Side-chain changes in a nanobody against a Bacteroidales SGNH esterase

The site on this Bacteroidales SGNH hydrolase-type esterase domain-containing protein poses a problem of mixed chemistry. Its helices and loops set aromatic and aliphatic side chains among charged and polar ones, so a binder must cover greasy surface without stranding groups that would rather face water. The effects on binding described here come from calculations on modelled structures, and neither the structures nor the outcomes have been measured.

Target sequence: MKRIFMGLLLSMFVTAAAAQEKKYTDHYYERVAQFEAEAPIGQNDIVFLGNSLTEGGRWSEFFAETQARLQKKGGAIRNRGIIGDTAEGIADRLDEITKGKPKKIFLLCGVNDISHDLTLDQIAARLENLVSRIRSESPKTKLYLQSILPFNESFKRYKNLNGKTWMVAELNVMLKQIADKYKVEFLNIYPLFLEEGTARLNPSITSDGLHLNAEGYEIWKSAIEKYVK

Starting nanobody: EVQLVESGGGLVQPGRSLTLSCAASGFTSDYYMMGWYRQAPGKQRELVAAIFAESTYYADSVKGRFTISRDNAKNSIYLQMNSLRPEDTALYYCALAEIPLDSSRLGLPLYWGQGTQVTVSS

The predicted pose of the binder on its target:
């Protein structure tokens, strides 16, 4: 942008189209381009959809037997997580997924929406829109709506989450209601990640108070493996 | 304690290949963001490539020529550098980084290695 304005006379021919402010991060668009370069999502795929927690999961390794079975049918476990993504960001890239009519979708998102100062009602409305769209655009897909995972403010790593721990449990109540409304299976995995007797992410399964270590992913894997078949 | 030890640098001719290694200790690298940065003389340190779980990311200047990979059994990451050019000459650093909530590519680097020199010269 600065170079465009600094080259007034020469820029008349080369930079006539002004750069537009990007709606999402460079990483978001880079991941979307990677997805578009892969084989299209198809009916024999199981899709993990979400943010950095989903991107960080080694789903095809965690569920290697399922991965092998899917591959025999021309399918795969597909990672559709993007660092920093919100419900709105997922909605803007959802067509690539739902047009493929995948076998299953495992959806987990909401913590980045919380970090962006959205209200409970705003976040719930965005999550309901995702559920509604998936059910409408891919009605034979089995959608698993996972509860939002806790975080731990004591790590002081993510200032935009300060004072917002209470919102996770409240949103998970609203997510259960959304799942019931759209006849979607709700996987309430949230309690498995808590420090005992608190609403905080167990400090032993995280390095930064939000992202999981290997033990944290093992909890997640074990909690959902019977559905990833 | 967290340690990152780079190796594999050297002097090579343009168009040749080189593989850098970074051995990590004092943590399990499985679920951390790791990457390669480089610093040419008189320039700022810049991201070259990053890896997070199964996802890889590359600077535009190296896309298609460099490949980052991870070996969890050896707690190590690698940078395969093909079709090397004189402008790839730099001190190459391994780094462990934060996972960002809303940043563009890689969070702030938390730990650095000592660096390994790559010189591409005829």
């Amino acid at each position: 942008m600065k170079r465009i304005f600094m080259g007034l006379l020469l820029s008349m021919f080369v930079t006539a189209a002004a750069a537009q402010e990007k709606k999402y991060t460079d990483h978001y668009y880079e991941r979307v381009a990677q997805f578009e370069a892969e084989a299209p999502i198809g009916q024999n795929d199981i899709v993990f959809l979400g943010n950095s927690l989903t991107e960080g999961g080694r789903w095809s390794e965690f569920f290697a037997e399922t991965q092998a079975r899917l591959q025999k049918k021309g399918g795969a476990i597909r990672n559709r997580g993007i660092i920093g993504d919100t419900a709105e960001g997922i909605a803007d890239r959802l067509d690539e997924i739902t047009k493929g009519k995948p076998k299953k979708i495992f959806l987990l998102c909401g913590v980045n929406d919380i970090s962006h100062d959205l209200t409970l009602d705003q976040i719930a409305a965005r999550l309901e829109n995702l559920v509604s769209r998936i059910r409408s655009e891919s009605p034979k897909t089995k959608l698993y709506l996972q509860s939002i995972l806790p975080f731990n403010e004591s790590f002081k790593r993510y200032k935009n989450l300060n004072g917002k721990t209470w919102m996770v449990a409240e949103l998970n109540v609203m997510l259960k209601q959304i799942a019931d409304k759209y006849k979607v299976e709700f996987l309430n995995i949230y309690p498995l990640f808590l420090e005992e007797g608190t609403a905080r992410l167990n400090p032993s399964i995280t390095s930064d108070g939000l992202h999981l270590n290997a033990e944290g992913y093992e909890i997640w894997k074990s909690a959902i493996e019977k559905y990833v078949k | 304690e967290v340690q990152l030890v780079e190796s594999g640098g050297g002097l090579v001719q343009p168009g040749r290949s080189l593989t850098l290694s970074c051995a990590a200790s004092g943590f399990t690298s499985d679920y951390y963001m790791m990457g390669w940065y480089r610093q040419a003389p008189g320039k700022q340190r810049e991201l070259v490539a990053a890896i997070f779980a199964e996802s890889t990311y590359y600077a535009d200047s190296v896309k298609g020529r460099f490949t980052i990979s991870r070996d969890n059994a050896k707690n190590s990451i690698y940078l395969q550098m093909n079709s090397l050019r004189p402008e790839d000459t730099a001190l190459y650093y391994c780094a462990l980084a934060e996972i960002p909530l809303d940043s563009s590519r890689l969070g702030l680097p938390l730990y650095w290695g000592q660096g390994t020199q790559v010189t591409v010269s005829s």

Numbering runs sequentially along each chain and follows no antibody scheme. Substitutions are always in the nanobody, and each mutant is compared with its parent, the best design up to that point.

1. The first substitution is S to L at position 29, in CDR1, where the serine has no lasting contact with the target. The change is predicted to stabilize the complex, and this mutant becomes the parent. Leucine finds no steady partner either. Elsewhere, binder E54 is no longer near the like-charged target E61, while hydrogen bonds from binder Y57 to target E55 and between the backbones of binder L101 and target G84 disappear. The benefit may be indirect, perhaps through loop conformation.

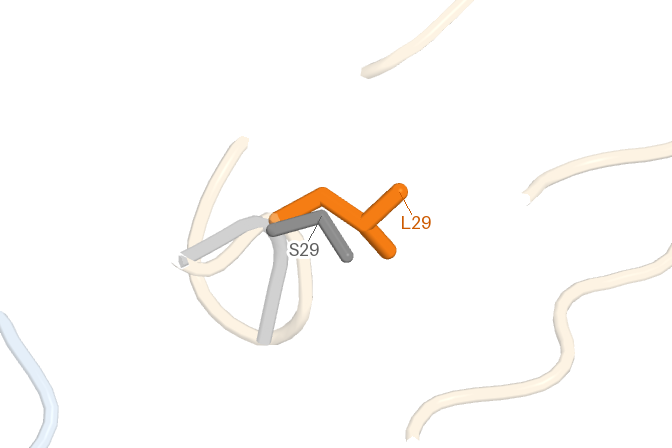
S to L at position 29, with the old side chain gray and the new one orange; target residues, blue in close-ups, are too distant to appear here. Only one of the repeated predictions is pictured each time, with dashes for its possible hydrogen bonds; only those that persist from model to model count as bonds in the text.

2. This mutant combines M to L at position 33, A to G at position 53 and I to P at position 99, one in each CDR. The methionine grazes target I83, the alanine rests on target G56, and the isoleucine lies against target I83 and H211 while its backbone hydrogen-bonds to target Y158. Together they are expected to hurt, so the parent stays. Proline keeps the isoleucine's partners, but leucine has no stable contact and glycine only skims target E55, G56 and R58. Looser packing or altered loop geometry may outweigh the contacts that binder E54 gains with target R58 and S60.

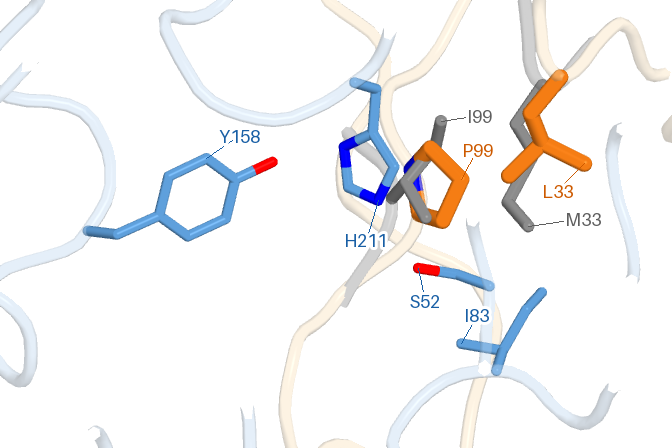
I to P at position 99 and M to L at position 33, with target S52, I83, Y158 and H211.

3. Next, A to G at position 53 is paired with I to P at position 99, replacing the methyl on target G56 and the branched chain on target I83 and H211. The pair is predicted to destabilize the complex greatly and is dropped. Glycine makes only glancing contact, and proline keeps target Y158 and H211 but loses I83. Comparison with mutant 2 suggests that leucine at position 33 softens the damage in this background, although it has no steady contact to explain how.

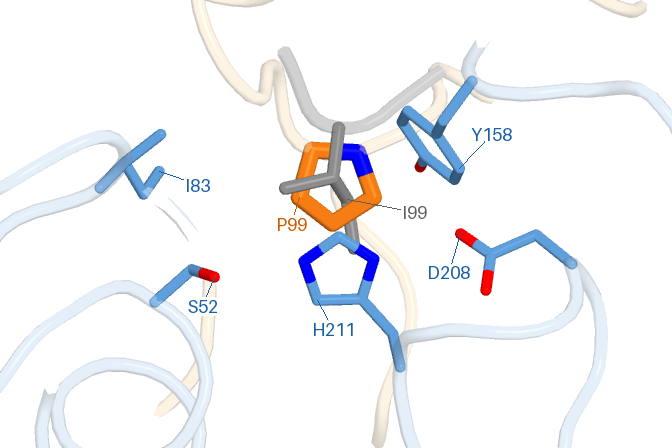
I to P at position 99, with target S52, I83, Y158, D208 and H211.

4. In CDR3, L to F at position 101 replaces a leucine nestled against target Y158, L161 and L210. It is expected to hurt, and leucine stays. The ring retains those neighbours and adds target S115, while binder D102 gains a hydrogen bond to target H116. Extra contacts need not mean a better fit, and a rigid, flat ring may suit this patch less well than an aliphatic chain.

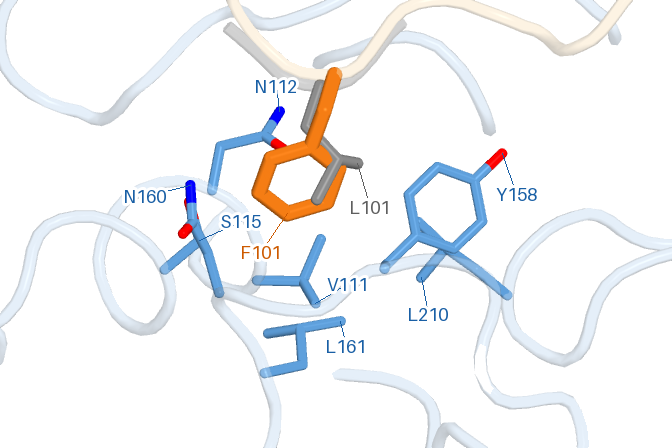
L to F at position 101, among target residues including S115, Y158, L161 and L210.

5. Here the substitutions are Y to S at position 31, Y to Q at position 57 and S to I at position 104. Binder Y31 spreads across target R58, F62, N213, A214 and Y217, binder Y57 leans on target E30, and binder S104 brushes target T25. The set is predicted to destabilize the complex and is not kept. The new serine trades the ring's packing for a hydrogen bond to the backbone of target L212, the glutamine only grazes target H27 and E30, and the isoleucine finds no regular partner. Lost aromatic packing is a plausible cause, though the individual effects cannot be separated.

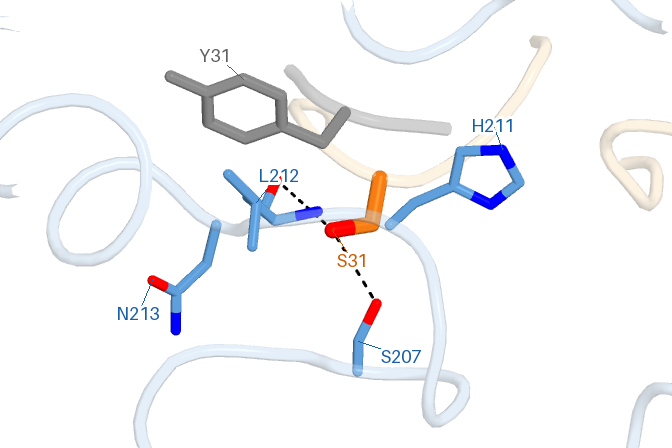
Y to S at position 31, with the old binder laid onto the new pose beside target S207, H211, L212 and N213.

6. P to S at position 100 changes a CDR3 proline that sits against target I83. This is expected to hurt, so proline remains. Serine only just reaches target I83 and Y158, although binder R105 now meets target H27. The proline ring probably supplies both a nonpolar surface and useful backbone restraint.

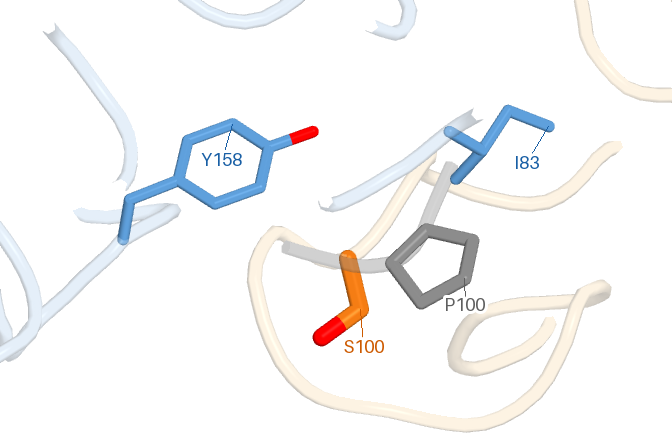
P to S at position 100, with target I83 and Y158.

7. I to P at position 99 now comes alone, at the residue that contacts target I83 and H211 and hydrogen-bonds to target Y158. It is predicted to destabilize the complex severely, and the parent stands. Those contacts all survive, but binder E98 now presses against the like-charged target D208. Proline may distort CDR3, which would fit the losses in mutants 2 and 3 as well; the acid pairing appears only here and cannot explain them all.

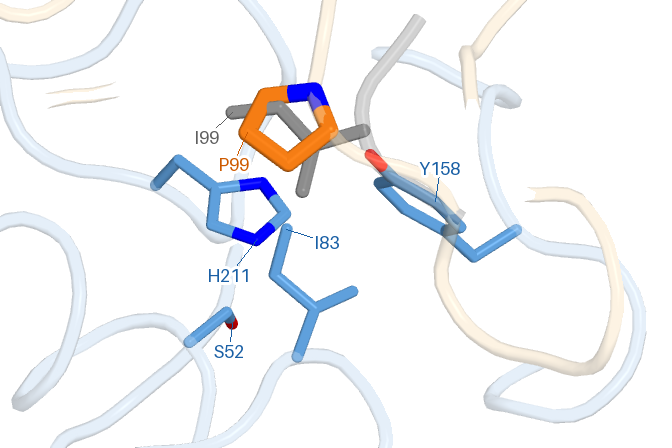
I to P at position 99, with target S52, I83, Y158 and H211.

8. L to K at position 101 exchanges the leucine lying on target Y158, L161 and L210. The substitution is expected to hurt badly and is discarded. The mutant cannot be placed reliably on the target, so its contacts are unknown. A likely difficulty is the cost of stripping water from a charged amine in a largely nonpolar patch.

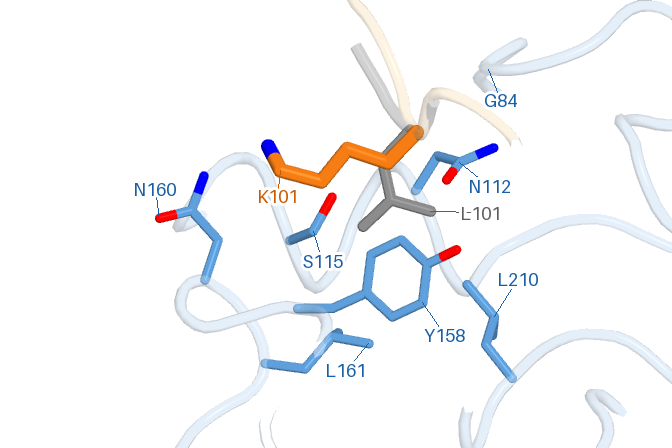
L to K at position 101, with target residues including N112, Y158, L161 and L210.

9. Y to F at position 31 comes with E to F at position 98. The tyrosine covers the patch around target F62 and Y217, and the glutamate lies along target R157. The combination is predicted to destabilize the complex strongly, leaving the parent in place. No dependable binding geometry emerges. Losing the hydroxyl, replacing an acid beside an arginine with a bulky ring, or both could be responsible.

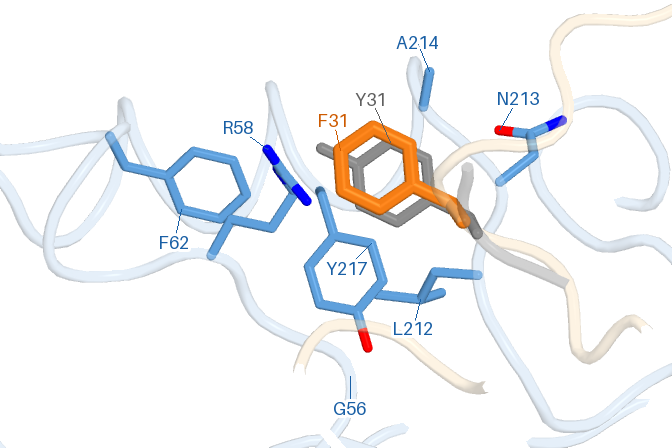
Y to F at position 31, with target residues including R58, F62, N213 and Y217.

10. This mutant carries I to F at position 99, S to P at position 104 and L to E at position 110, all in CDR3. The isoleucine rests against target I83 and H211, while the serine and leucine lightly touch target T25 and R157, respectively. These changes are expected to hurt a great deal, and none is retained. The modelled placement is too uncertain to yield contacts. Added bulk, backbone restriction and new charge could each upset the loop.

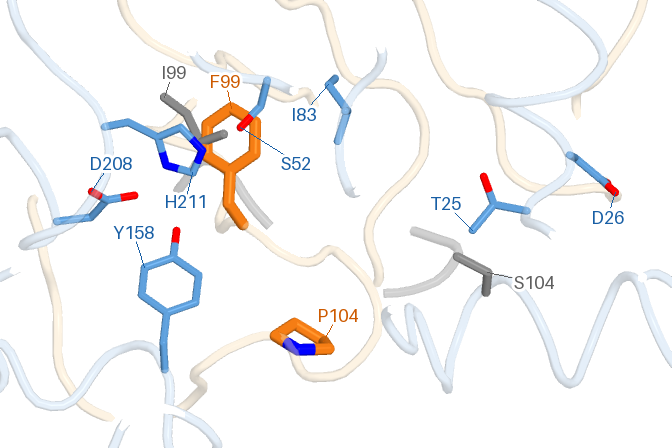
I to F at position 99 and S to P at position 104, with target residues including T25, I83, Y158 and H211.

11. Y to M at position 31 replaces only the ring that spans target R58, F62, N213, A214 and Y217. It is predicted to destabilize the complex markedly, so tyrosine is kept. Methionine holds target N213, A214 and Y217 but misses R58 and F62, and binder L101 loses target L210. A narrow, flexible chain apparently cannot cover this patch as tyrosine does.

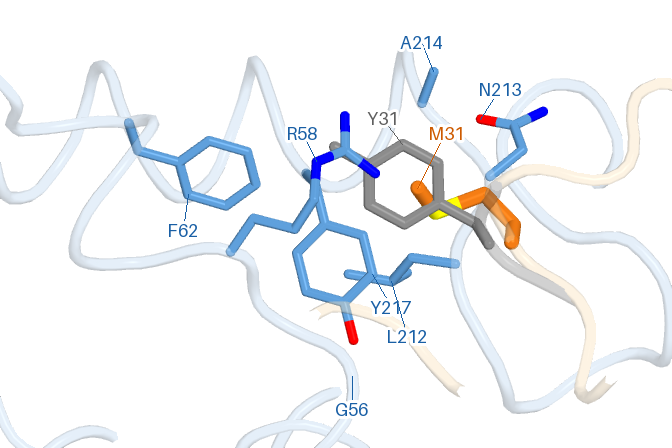
Y to M at position 31, with target residues including R58, F62, N213, A214 and Y217.

12. Y to V at position 31 joins L to F at position 101 and D to L at position 102. The tyrosine occupies the patch around target F62, the leucine that around target Y158, and the aspartate skims target T25, H116 and N160. The mutant is expected to hurt binding greatly and is set aside. The nanobody shifts on the target. Valine misses target R58 and F62, phenylalanine gains target N112 and S115 but loses L161, and the new leucine makes only faint contact. The shrunken footprint at position 31 echoes mutant 11, but any of the substitutions may contribute.

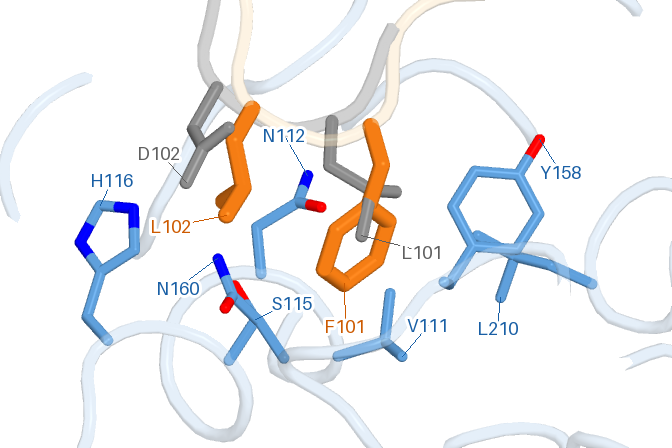
L to F at position 101 and D to L at position 102, with target residues including N112, S115, H116 and Y158.

13. Y to H at position 58 accompanies L to M at position 101. The CDR2 tyrosine scarcely reaches target E30, whereas the leucine sits on target Y158, L161 and L210. The pair is predicted to stabilize the complex, and the mutant becomes the parent. Histidine has no persistent contact, while methionine keeps the leucine's partners and extends to target N112 and S115. A flexible, uncharged chain may fit where phenylalanine and lysine fare poorly, although the histidine could also contribute.

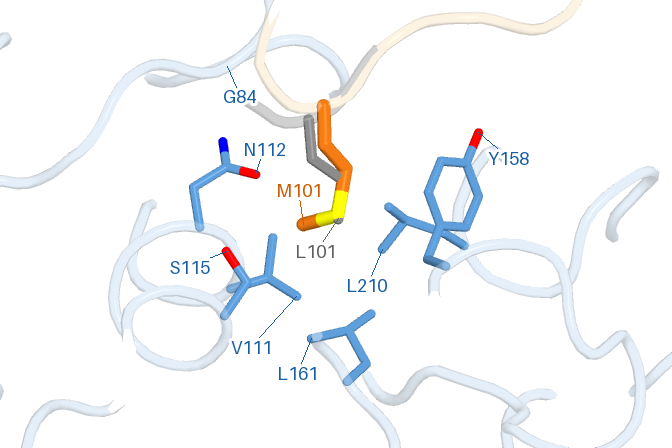
L to M at position 101, with target residues including N112, S115, Y158, L161 and L210.

14. The substitutions here are Y to R at position 32, E to D at position 54 and S to K at position 104. In the parent, the tyrosine lies on target S207, the glutamate has no steady partner, and the serine grazes target T25. The set is expected to help and is carried forward. Arginine stays against target S207 and adds a hydrogen bond to it, despite the nearby positive charge of target R157. Aspartate forms a salt bridge with target R58, and lysine just brushes target T25 and D26. Binder S55 also settles against target E55, and binder D102 hydrogen-bonds to target H116. The new polar pairings plausibly account for the gain, but no single substitution can be credited.

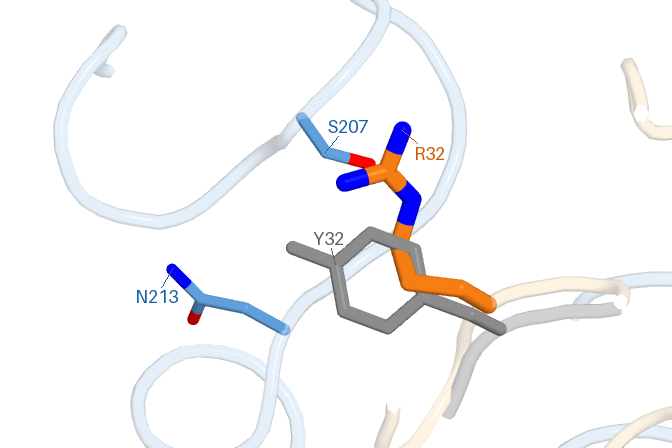
Y to R at position 32, with target S207 and N213.

Mutant 14 is the best design overall, with a predicted complex far more stable than the starting one and a confidently modelled interface. It differs from the starting nanobody by carrying L29, R32, D54, H58, M101 and K104.

Final nanobody: EVQLVESGGGLVQPGRSLTLSCAASGFTLDYRMMGWYRQAPGKQRELVAAIFADSTYHADSVKGRFTISRDNAKNSIYLQMNSLRPEDTALYYCALAEIPMDSKRLGLPLYWGQGTQVTVSS

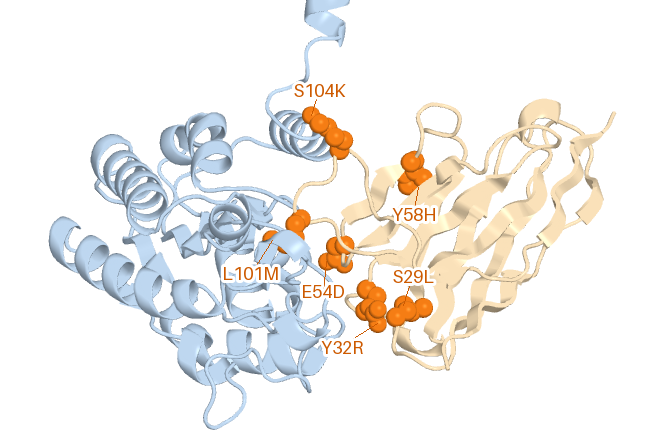
The whole final complex, with the target pale blue, the binder pale orange and the side chains that differ from the start as orange spheres.

The predictions favor a binder anchored by CDR1 and CDR3. Position 31 is best left as tyrosine, spanning target R58, F62, N213, A214 and Y217. In CDR3, isoleucine at position 99 and proline at position 100 meet target H211 and I83, with a backbone hydrogen bond to target Y158. Position 101 suits a flexible, uncharged chain, leucine or methionine, against target Y158, L161 and L210.

Around these anchors, the favored design has an aspartate at position 54 for target R58 and a hydrogen-bond donor at position 32 for target S207, though these were assessed only within a combination. Leucine at position 29 is expected to help without steady contact. The predictions argue against smaller side chains at position 31, proline at position 99, serine at position 100, and lysine or phenylalanine at position 101.